Nanobody design against a topoisomerase IB N-terminal domain protein

The target, a DNA topoisomerase IB N-terminal domain-containing protein from Enhygromyxa salina: MSPKRSRESSHALLLRNDPQLAAACAGLRYVNAEEPGLGRRRHRRGFGYYDESGVHIETAQIKQRINALAIPPAWTNVWICADARGHVQATGYDDRGRKQYTNHSDWVAVRDRAKFPKLD

The starting binder, a 112-residue nanobody (VHH): EVQLVESGGGLVQAGGSLRLSCVASGIDFDLNTMAWYRQPPGNERDWVATITQSRPRYADSVKGRFTVSRDNAKNTLYLQMNSLEPEDTATYYCWDRVNIIWGQGTLVTVSS

This is the structural model for those sequences.
Amino acid sequence: MSPKRSRESSHALLLRNDPQLAAACAGLRYVNAEEPGLGRRRHRRGFGYYDESGVHIETAQIKQRINALAIPPAWTNVWICADARGHVQATGYDDRGRKQYTNHSDWVAVRDRAKFPKLD
Amino acid sequence: EVQLVESGGGLVQAGGSLRLSCVASGIDFDLNTMAWYRQPPGNERDWVATITQSRPRYADSVKGRFTVSRDNAKNTLYLQMNSLEPEDTATYYCWDRVNIIWGQGTLVTVSS
Repeated sequence: MSPKRSRESSHALLLRNDPQLAAACAGLRYVNAEEPGLGRRRHRRGFGYYDESGVHIETAQIKQRINALAIPPAWTNVWICADARGHVQATGYDDRGRKQYTNHSDWVAVRDRAKFPKLD
Repeated sequence: EVQLVESGGGLVQAGGSLRLSCVASGIDFDLNTMAWYRQPPGNERDWVATITQSRPRYADSVKGRFTVSRDNAKNTLYLQMNSLEPEDTATYYCWDRVNIIWGQGTLVTVSS
């Protein structure tokens, strides 16, 4: 007779009950995609990125972070977290109108730990 | 050319109400994420509210008092402001996240 499956892991419980604390424990800030952020506008030769005041972003470090997110070209209404430590780094709407998210890699790790606790 | 023009600001007593309008031209308004921001005198611009294709979101300081809405047939974004307080005094700006454009702002002054 196999043992009964264990209770929800401590990581899963924390994530469910206090996601802000779960993010903080991973060195992240729990963000709301409706808060101010960076924008993306399609141009003839790709994309330009803009701060919340509409100023074109020229800072190479910021552009490198955004490029590494690999935000799909098909997304519209793109929001990009201004904070590199935000648990969600970008949102947008796909070609079917569904809201999509690009998580911070450390947030993906938090969620994976909650799903697969014996690999921790 | 894409333009956003705010109106409806003015002087109002604490506890009063105002309705701000933002008329958009040169865009297909109904799919764009739009927002209201405000800049109190001598302070930085603060987020107030965002409306997407689905549901609106609000800053905690205005939740329950302010309502954002839009009329796509008129290409107009609205901000209904109720129970106004002196700390709501600011220049209010309309923002189009898709076109990366601001309006020129409308001043709201709330007196005690």

The target site combines strand residues (Gly39 to Arg41, Tyr50, Thr91, Tyr93, Gly97) with three loop stretches: Asn32 to Pro36, Glu52 to Gly54, and Asn77 to Trp79. The starting nanobody meets it with all three CDRs and part of its framework. Numbering is sequential along each chain, with no antibody scheme applied.

All complexes here are predicted, and effects on binding are judged from those models, not from measurements. Each trial mutates the parent sequence, the best design up to that point.

1. T33Q in CDR1, with R97N and N99D in CDR3, ranks lower than the parent sequence. In the parent, Thr33 hydrogen-bonds to target Asn77, Arg97 rests against target Trp79, and Asn99 makes a backbone hydrogen bond to target Arg41. The variant cannot be placed reliably, and the three effects cannot be separated.

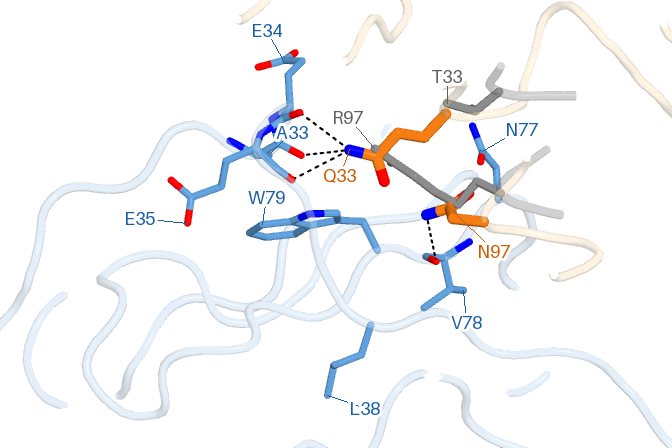
R97N and T33Q near target Glu34, Asn77 and Trp79, with old side chains gray, new ones orange and target residues blue. The close-ups each come from a single predicted structure, whose polar contacts are dashed; a bond that most other predictions lack is treated as absent in the text.

2. R57K in CDR2 comes out ahead in the prediction. Arg57 only lies against target Glu34, whereas lysine adds a salt bridge to it, which plausibly outweighs the nearby positive charge of target Lys99. Binder Tyr37 also gains a hydrogen bond to the Glu34 backbone, while binder Thr50 switches its bond from that backbone to the side chain. R57K is carried forward.

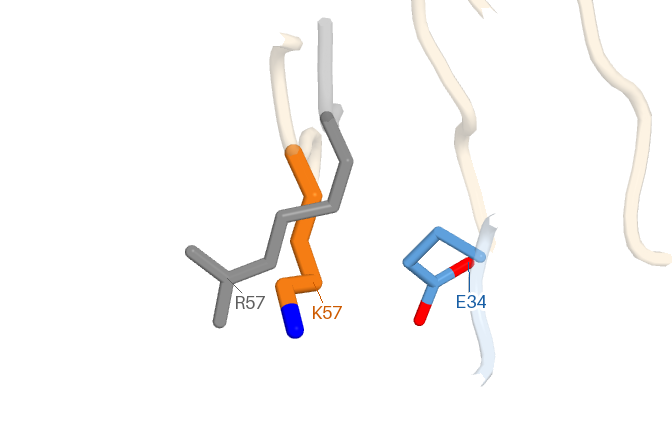
R57K beside target Glu34.

3. With T52Q in CDR2, the nanobody is predicted to bind much more weakly. Binder Thr52 sits against target Tyr93, and glutamine leaves no dependable pose. The longer side chain may not fit where the compact threonine does.

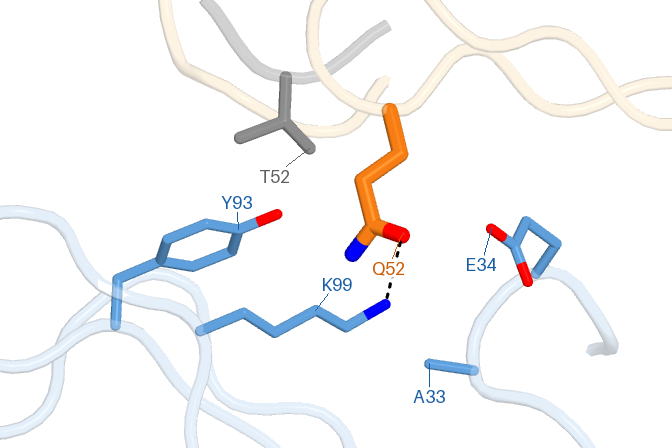
T52Q with target Ala33, Glu34, Tyr93 and Lys99.

4. Combining K57R in CDR2 with R97K and N99M in CDR3 ranks far lower. The parent's Lys57 and Arg97 both form salt bridges with target Glu34, Arg97 also lies along target Asn77 to Trp79, and Asn99 bonds through its backbone to target Arg41. No convincing complex emerges. The starting design docks with Arg57, so the CDR3 mutations are the likelier cause.

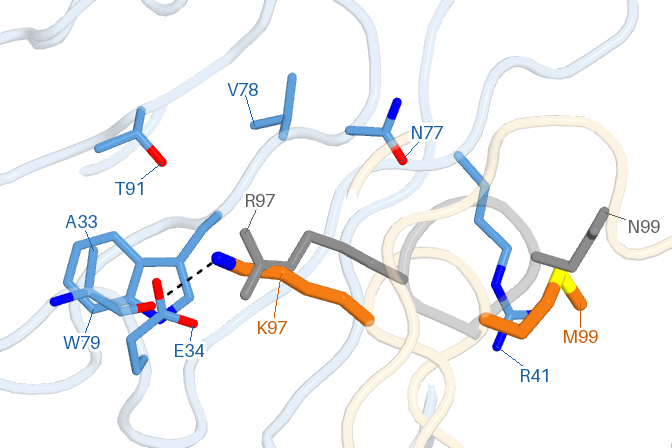
R97K and N99M with target Glu34, Arg41, Asn77 and Trp79.

5. T50N in CDR2 falls far behind in the prediction. Binder Thr50 both touches and hydrogen-bonds to target Glu34, but the asparagine variant has no clear placement. Asparagine can donate hydrogen bonds too, so threonine's branched shape and hydroxyl position probably matter.

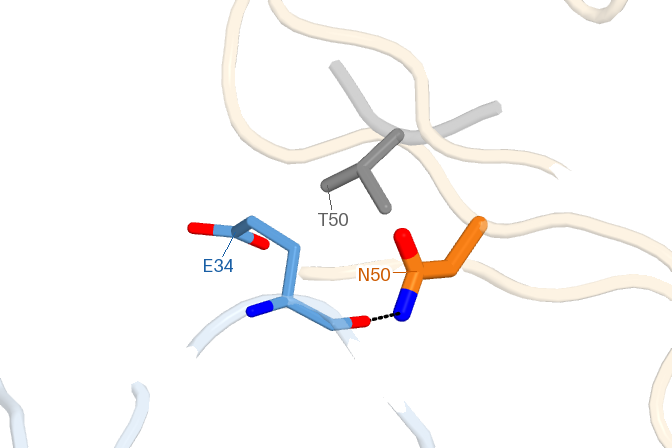
T50N next to target Glu34.

6. K57H in CDR2 plus R97W in CDR3 is predicted to bind far more weakly, and the docking becomes uncertain. Both parent side chains pair with target Glu34, and rigid, largely uncharged rings are unlikely to replace those salt bridges. Neither mutation is tested alone.

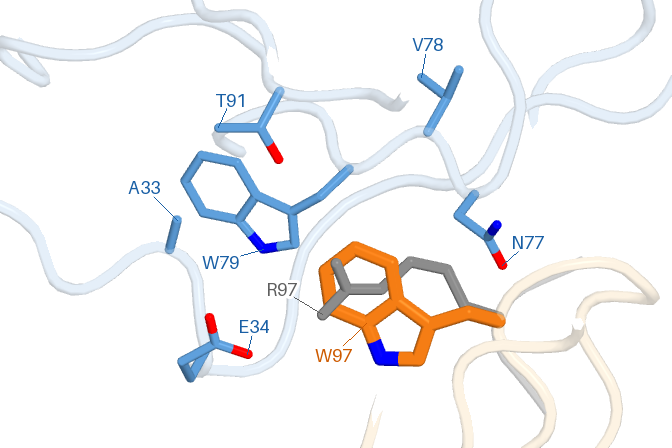
R97W, laid onto the earlier design's pose, with target Glu34, Asn77 and Trp79.

7. T50K in CDR2 and I100V in CDR3 together rank much lower. The pair removes the hydroxyl that bonds to target Glu34 and shortens a side chain lying across target Gly39, Arg41 and Tyr50. With no trustworthy pose, the loss cannot be assigned to either.

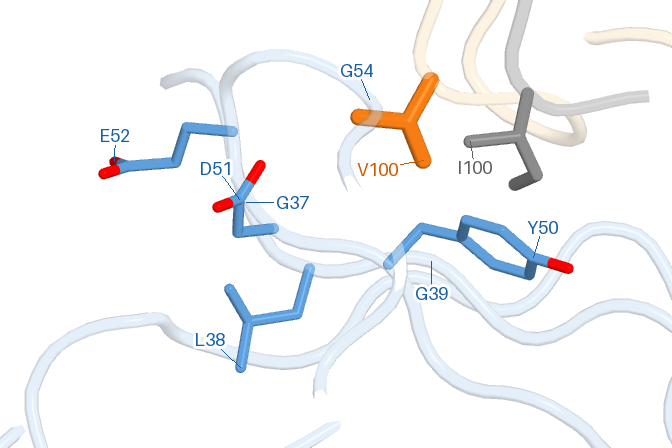
I100V near target Gly39, Tyr50 and Gly54.

8. T33V in CDR1 with V98A in CDR3 is predicted to bind more tightly. Binder Val33 gives up threonine's side-chain hydrogen bond to target Asn77, but keeps the backbone bond and packing there and adds contact with target Tyr93, a reasonable partner for a nonpolar group. Binder Val98 leans on Asn77, while alanine only grazes it and target Arg40 and Arg41. Binder Ile100 gains contact with Arg40. The credit cannot be divided, and both mutations join the parent sequence.

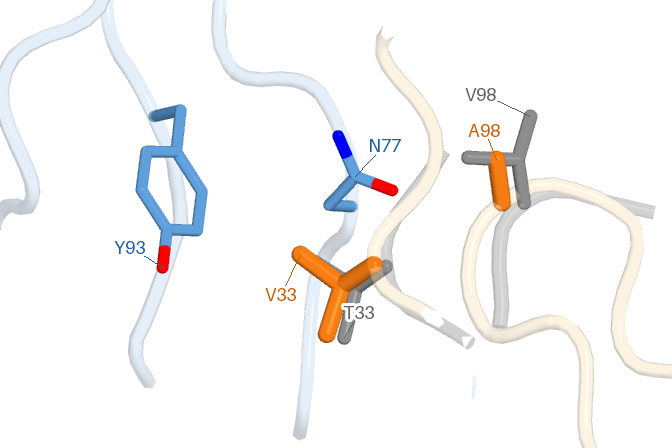
T33V and V98A with target Asn77 and Tyr93.

9. T50K alone, in CDR2, comes out behind in the prediction. Lysine trades threonine's hydrogen bond to target Glu34 for a salt bridge, but brings its charge close to target Lys99. Repulsion may contribute, although the neutral asparagine also loses here, which suggests a need for threonine's compact shape.

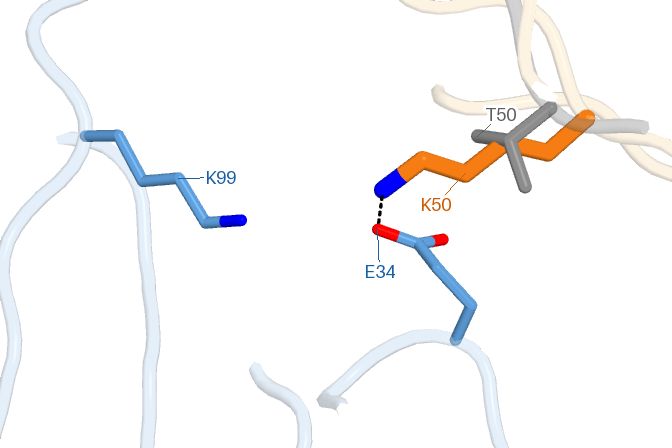
T50K with target Glu34 and Lys99.

10. I100T in CDR3 ranks about level with the parent sequence. Threonine retains contact with target Gly39 and Tyr50, and replaces packing against target Arg40 and Arg41 with a hydrogen bond to Arg41. The exchange appears to be even, and Ile100 stays.

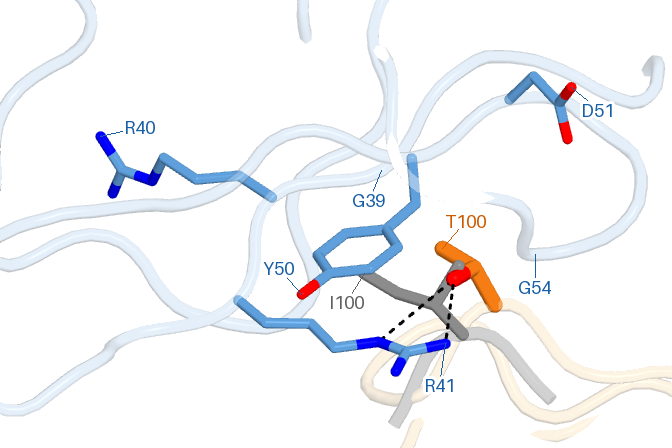
I100T among target Gly39, Arg40, Arg41 and Tyr50.

11. V33W in CDR1 paired with I100A in CDR3 ranks far lower and yields no reliable complex. Tryptophan may crowd the space valine fills by target Asn77 and Tyr93, and alanine may be too short to cover target Gly39 and Tyr50. Either could account for the drop.

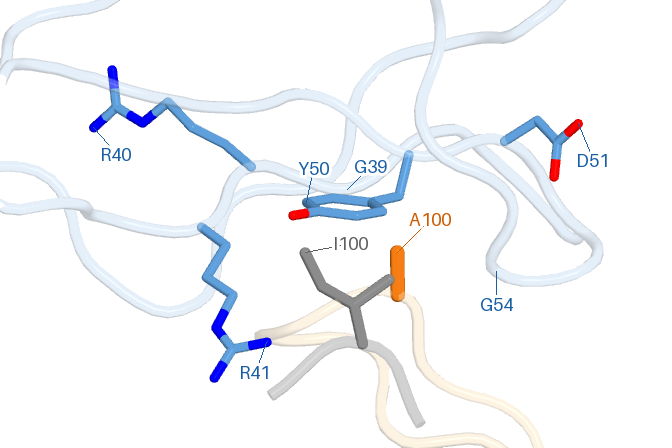
I100A with target Gly39, Arg40, Arg41 and Tyr50.

12. N32R in CDR1 is predicted to bind much more weakly. Old and new side chains alike only brush target Asn77. Elsewhere, binder Ala98 settles against Asn77 and binder Ile100 loses target Arg40 and Arg41. These small shifts do not explain so large a fall.

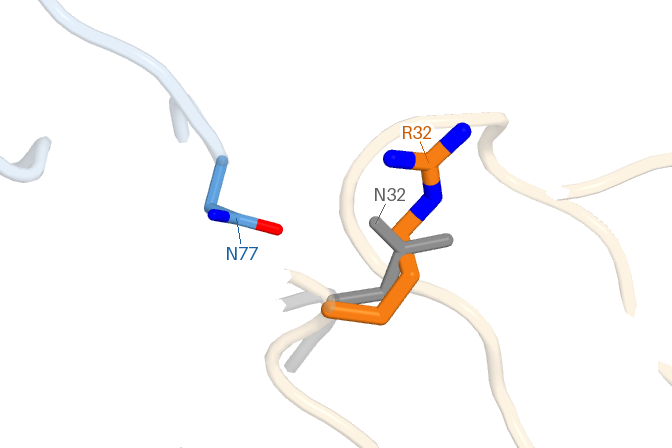
N32R beside target Asn77.

13. R55S in CDR2 leaves the ranking essentially unchanged. Neither residue holds a lasting contact with the target, and binder Trp102 slips away from target Ser53 at no evident cost. The parent keeps Arg55.

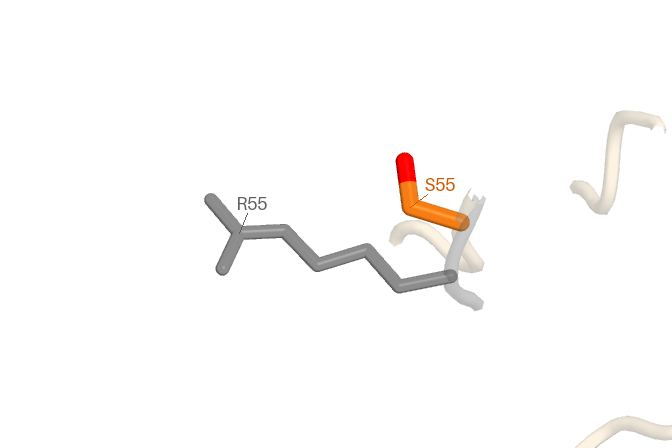
R55S, with no target residue close enough to be drawn.

14. L31V in CDR1 with I100E in CDR3 lands far behind in the prediction, without a credible pose. Binder Leu31 bonds to target Asn77 through its backbone, which valine could in principle also do. Glutamate puts a charge where isoleucine covers target Gly39 and Tyr50, a possible but unisolated cause.

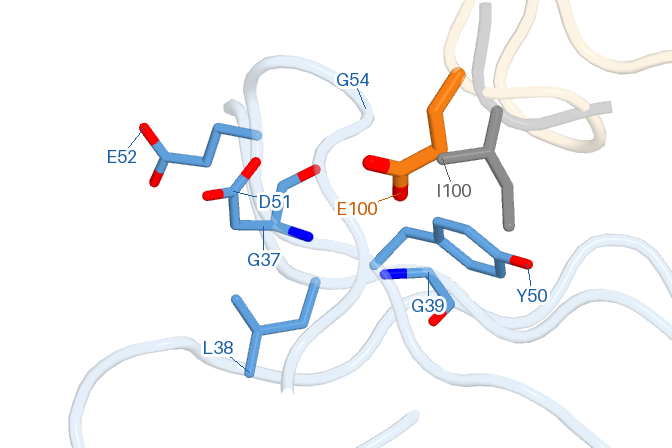
I100E near target Gly39, Tyr50 and Glu52.

15. N32R in CDR1, with R55S and P56T in CDR2, ranks far higher. Binder Arg32 still only skims target Asn77, but two CDR2 positions without steady contacts now reach target Glu34: Ser55 hydrogen-bonds to it and Thr56 touches it lightly. Binder Thr50 gains a bond to the Glu34 backbone, binder Trp47 moves from Glu34 to target Glu35 and Pro36, and binder Tyr37 loses its contacts with this loop.

Alone, N32R ranks far lower and R55S is neutral, so the gain needs P56T or some combination. Removing the proline may free CDR2 to settle around Glu34. All three mutations are carried forward.

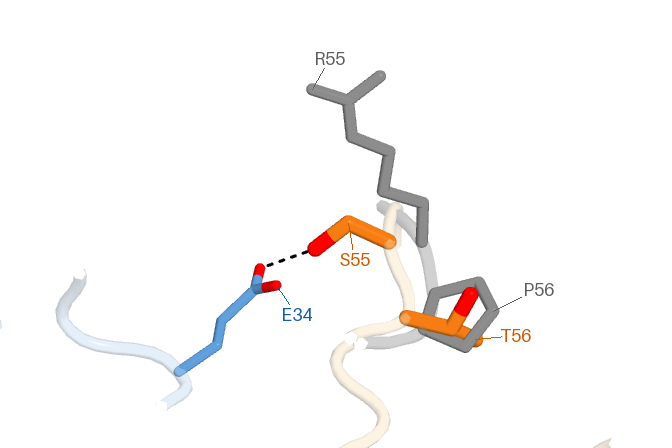
R55S and P56T with target Glu34, the old binder laid onto the new pose.

16. T52L in CDR2, with A98K and I100M in CDR3, is predicted to bind far more weakly. Binder position 52 leaves target Glu34 for Tyr93, Met100 exchanges target Tyr50 for Leu38, and Lys98, like alanine, makes only glancing contact, near the positive target Arg40 and Arg41. Binder Tyr37 and Trp47 return to their earlier contacts, and Thr50 loses its bond to the Glu34 backbone. Undoing that arrangement may be the cost, though no one mutation can be blamed.

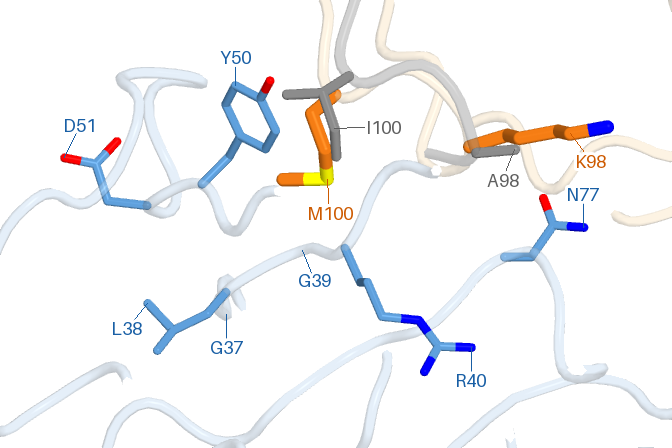
I100M and A98K with target Leu38, Gly39, Arg40, Tyr50 and Asn77.

17. T56D in CDR2 and R97Y in CDR3 come out far behind in the prediction, with no settled pose. Aspartate would put a negative charge beside target Glu34. Tyrosine replaces an arginine that now hydrogen-bonds to the target's Ala33 backbone and lies against its Asn77 and Trp79. Both are plausible liabilities.

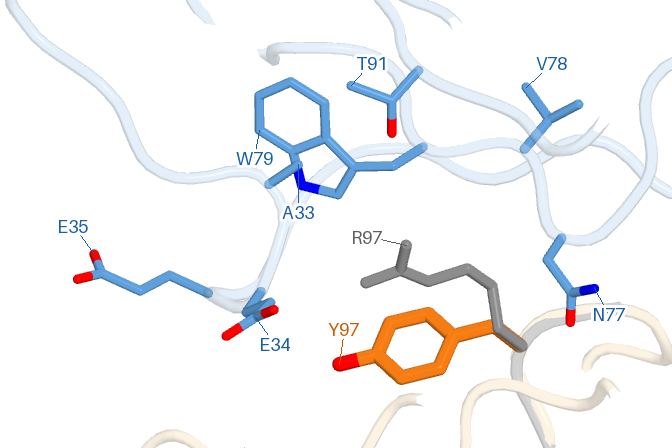
R97Y, laid onto the earlier design's pose, with target Ala33, Asn77 and Trp79.

18. S55K in CDR2 ranks much lower. Serine's hydrogen bond to target Glu34 disappears, and lysine finds no stable partner despite its complementary charge. Binder Tyr37, Trp47 and Thr50 largely revert to their earlier contacts. Arginine and serine are equivalent while the binder has Pro56, so a short donor seems to matter only once CDR2 is rearranged.

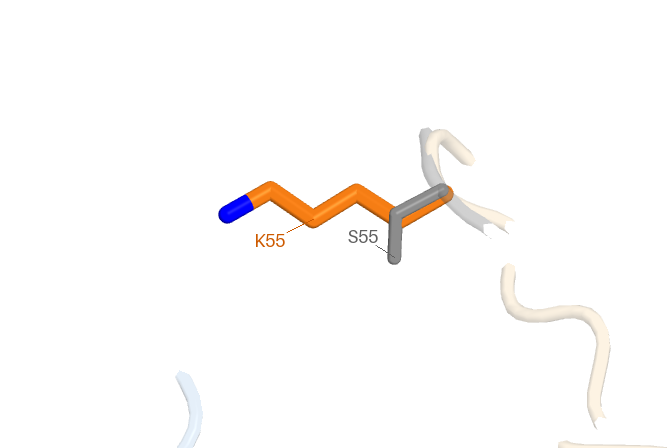
S55K, the old binder laid onto the new pose, with no target residue close enough to be drawn.

The best design overall is that of trial 15, carrying N32R, T33V, R55S, P56T, R57K and V98A. It ranks far higher than the start and has a confidently predicted interface.

Final sequence: EVQLVESGGGLVQAGGSLRLSCVASGIDFDLRVMAWYRQPPGNERDWVATITQSSTKYADSVKGRFTVSRDNAKNTLYLQMNSLEPEDTATYYCWDRANIIWGQGTLVTVSS

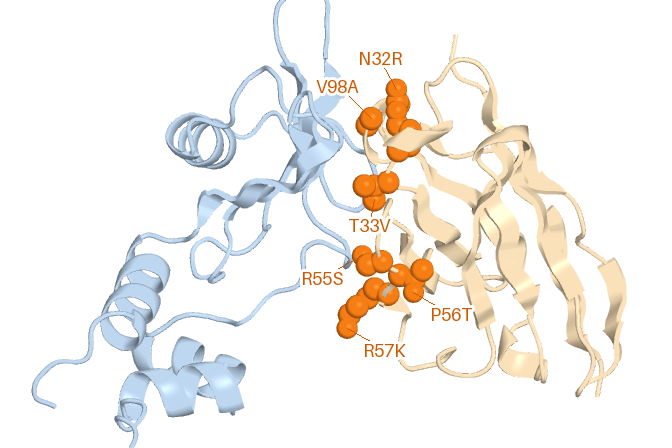
The final complex, with the target pale blue, the binder pale orange and side chains that differ from the start as orange spheres.

The predictions favor a binder that surrounds target Glu34 with small hydroxyl-bearing residues: Thr50, Thr52 and Ser55, with threonine replacing proline at 56. Binder Lys57 supplies a positive charge, finally paired with target Glu35, and framework Trp47 covers target Glu35 and Pro36.

At target Asn77, the models favor backbone hydrogen bonds from binder Leu31 and Val33, with the compact valine also meeting target Tyr93. Binder Arg97 links the target's Ala33 backbone to its Asn77 and Trp79. Every variant replacing it ranks lower, though always alongside other mutations. Binder position 100 suits a branched residue, isoleucine or threonine, over target Gly39 and Tyr50, and framework Trp102 rests on target Ser53 and Gly54.

The predictions argue against longer side chains at binder positions 50, 52 and 55, even lysines that might seem to suit Glu34. They also disfavor Arg32 without the accompanying CDR2 mutations, so its presence in the final design is no evidence that it helps.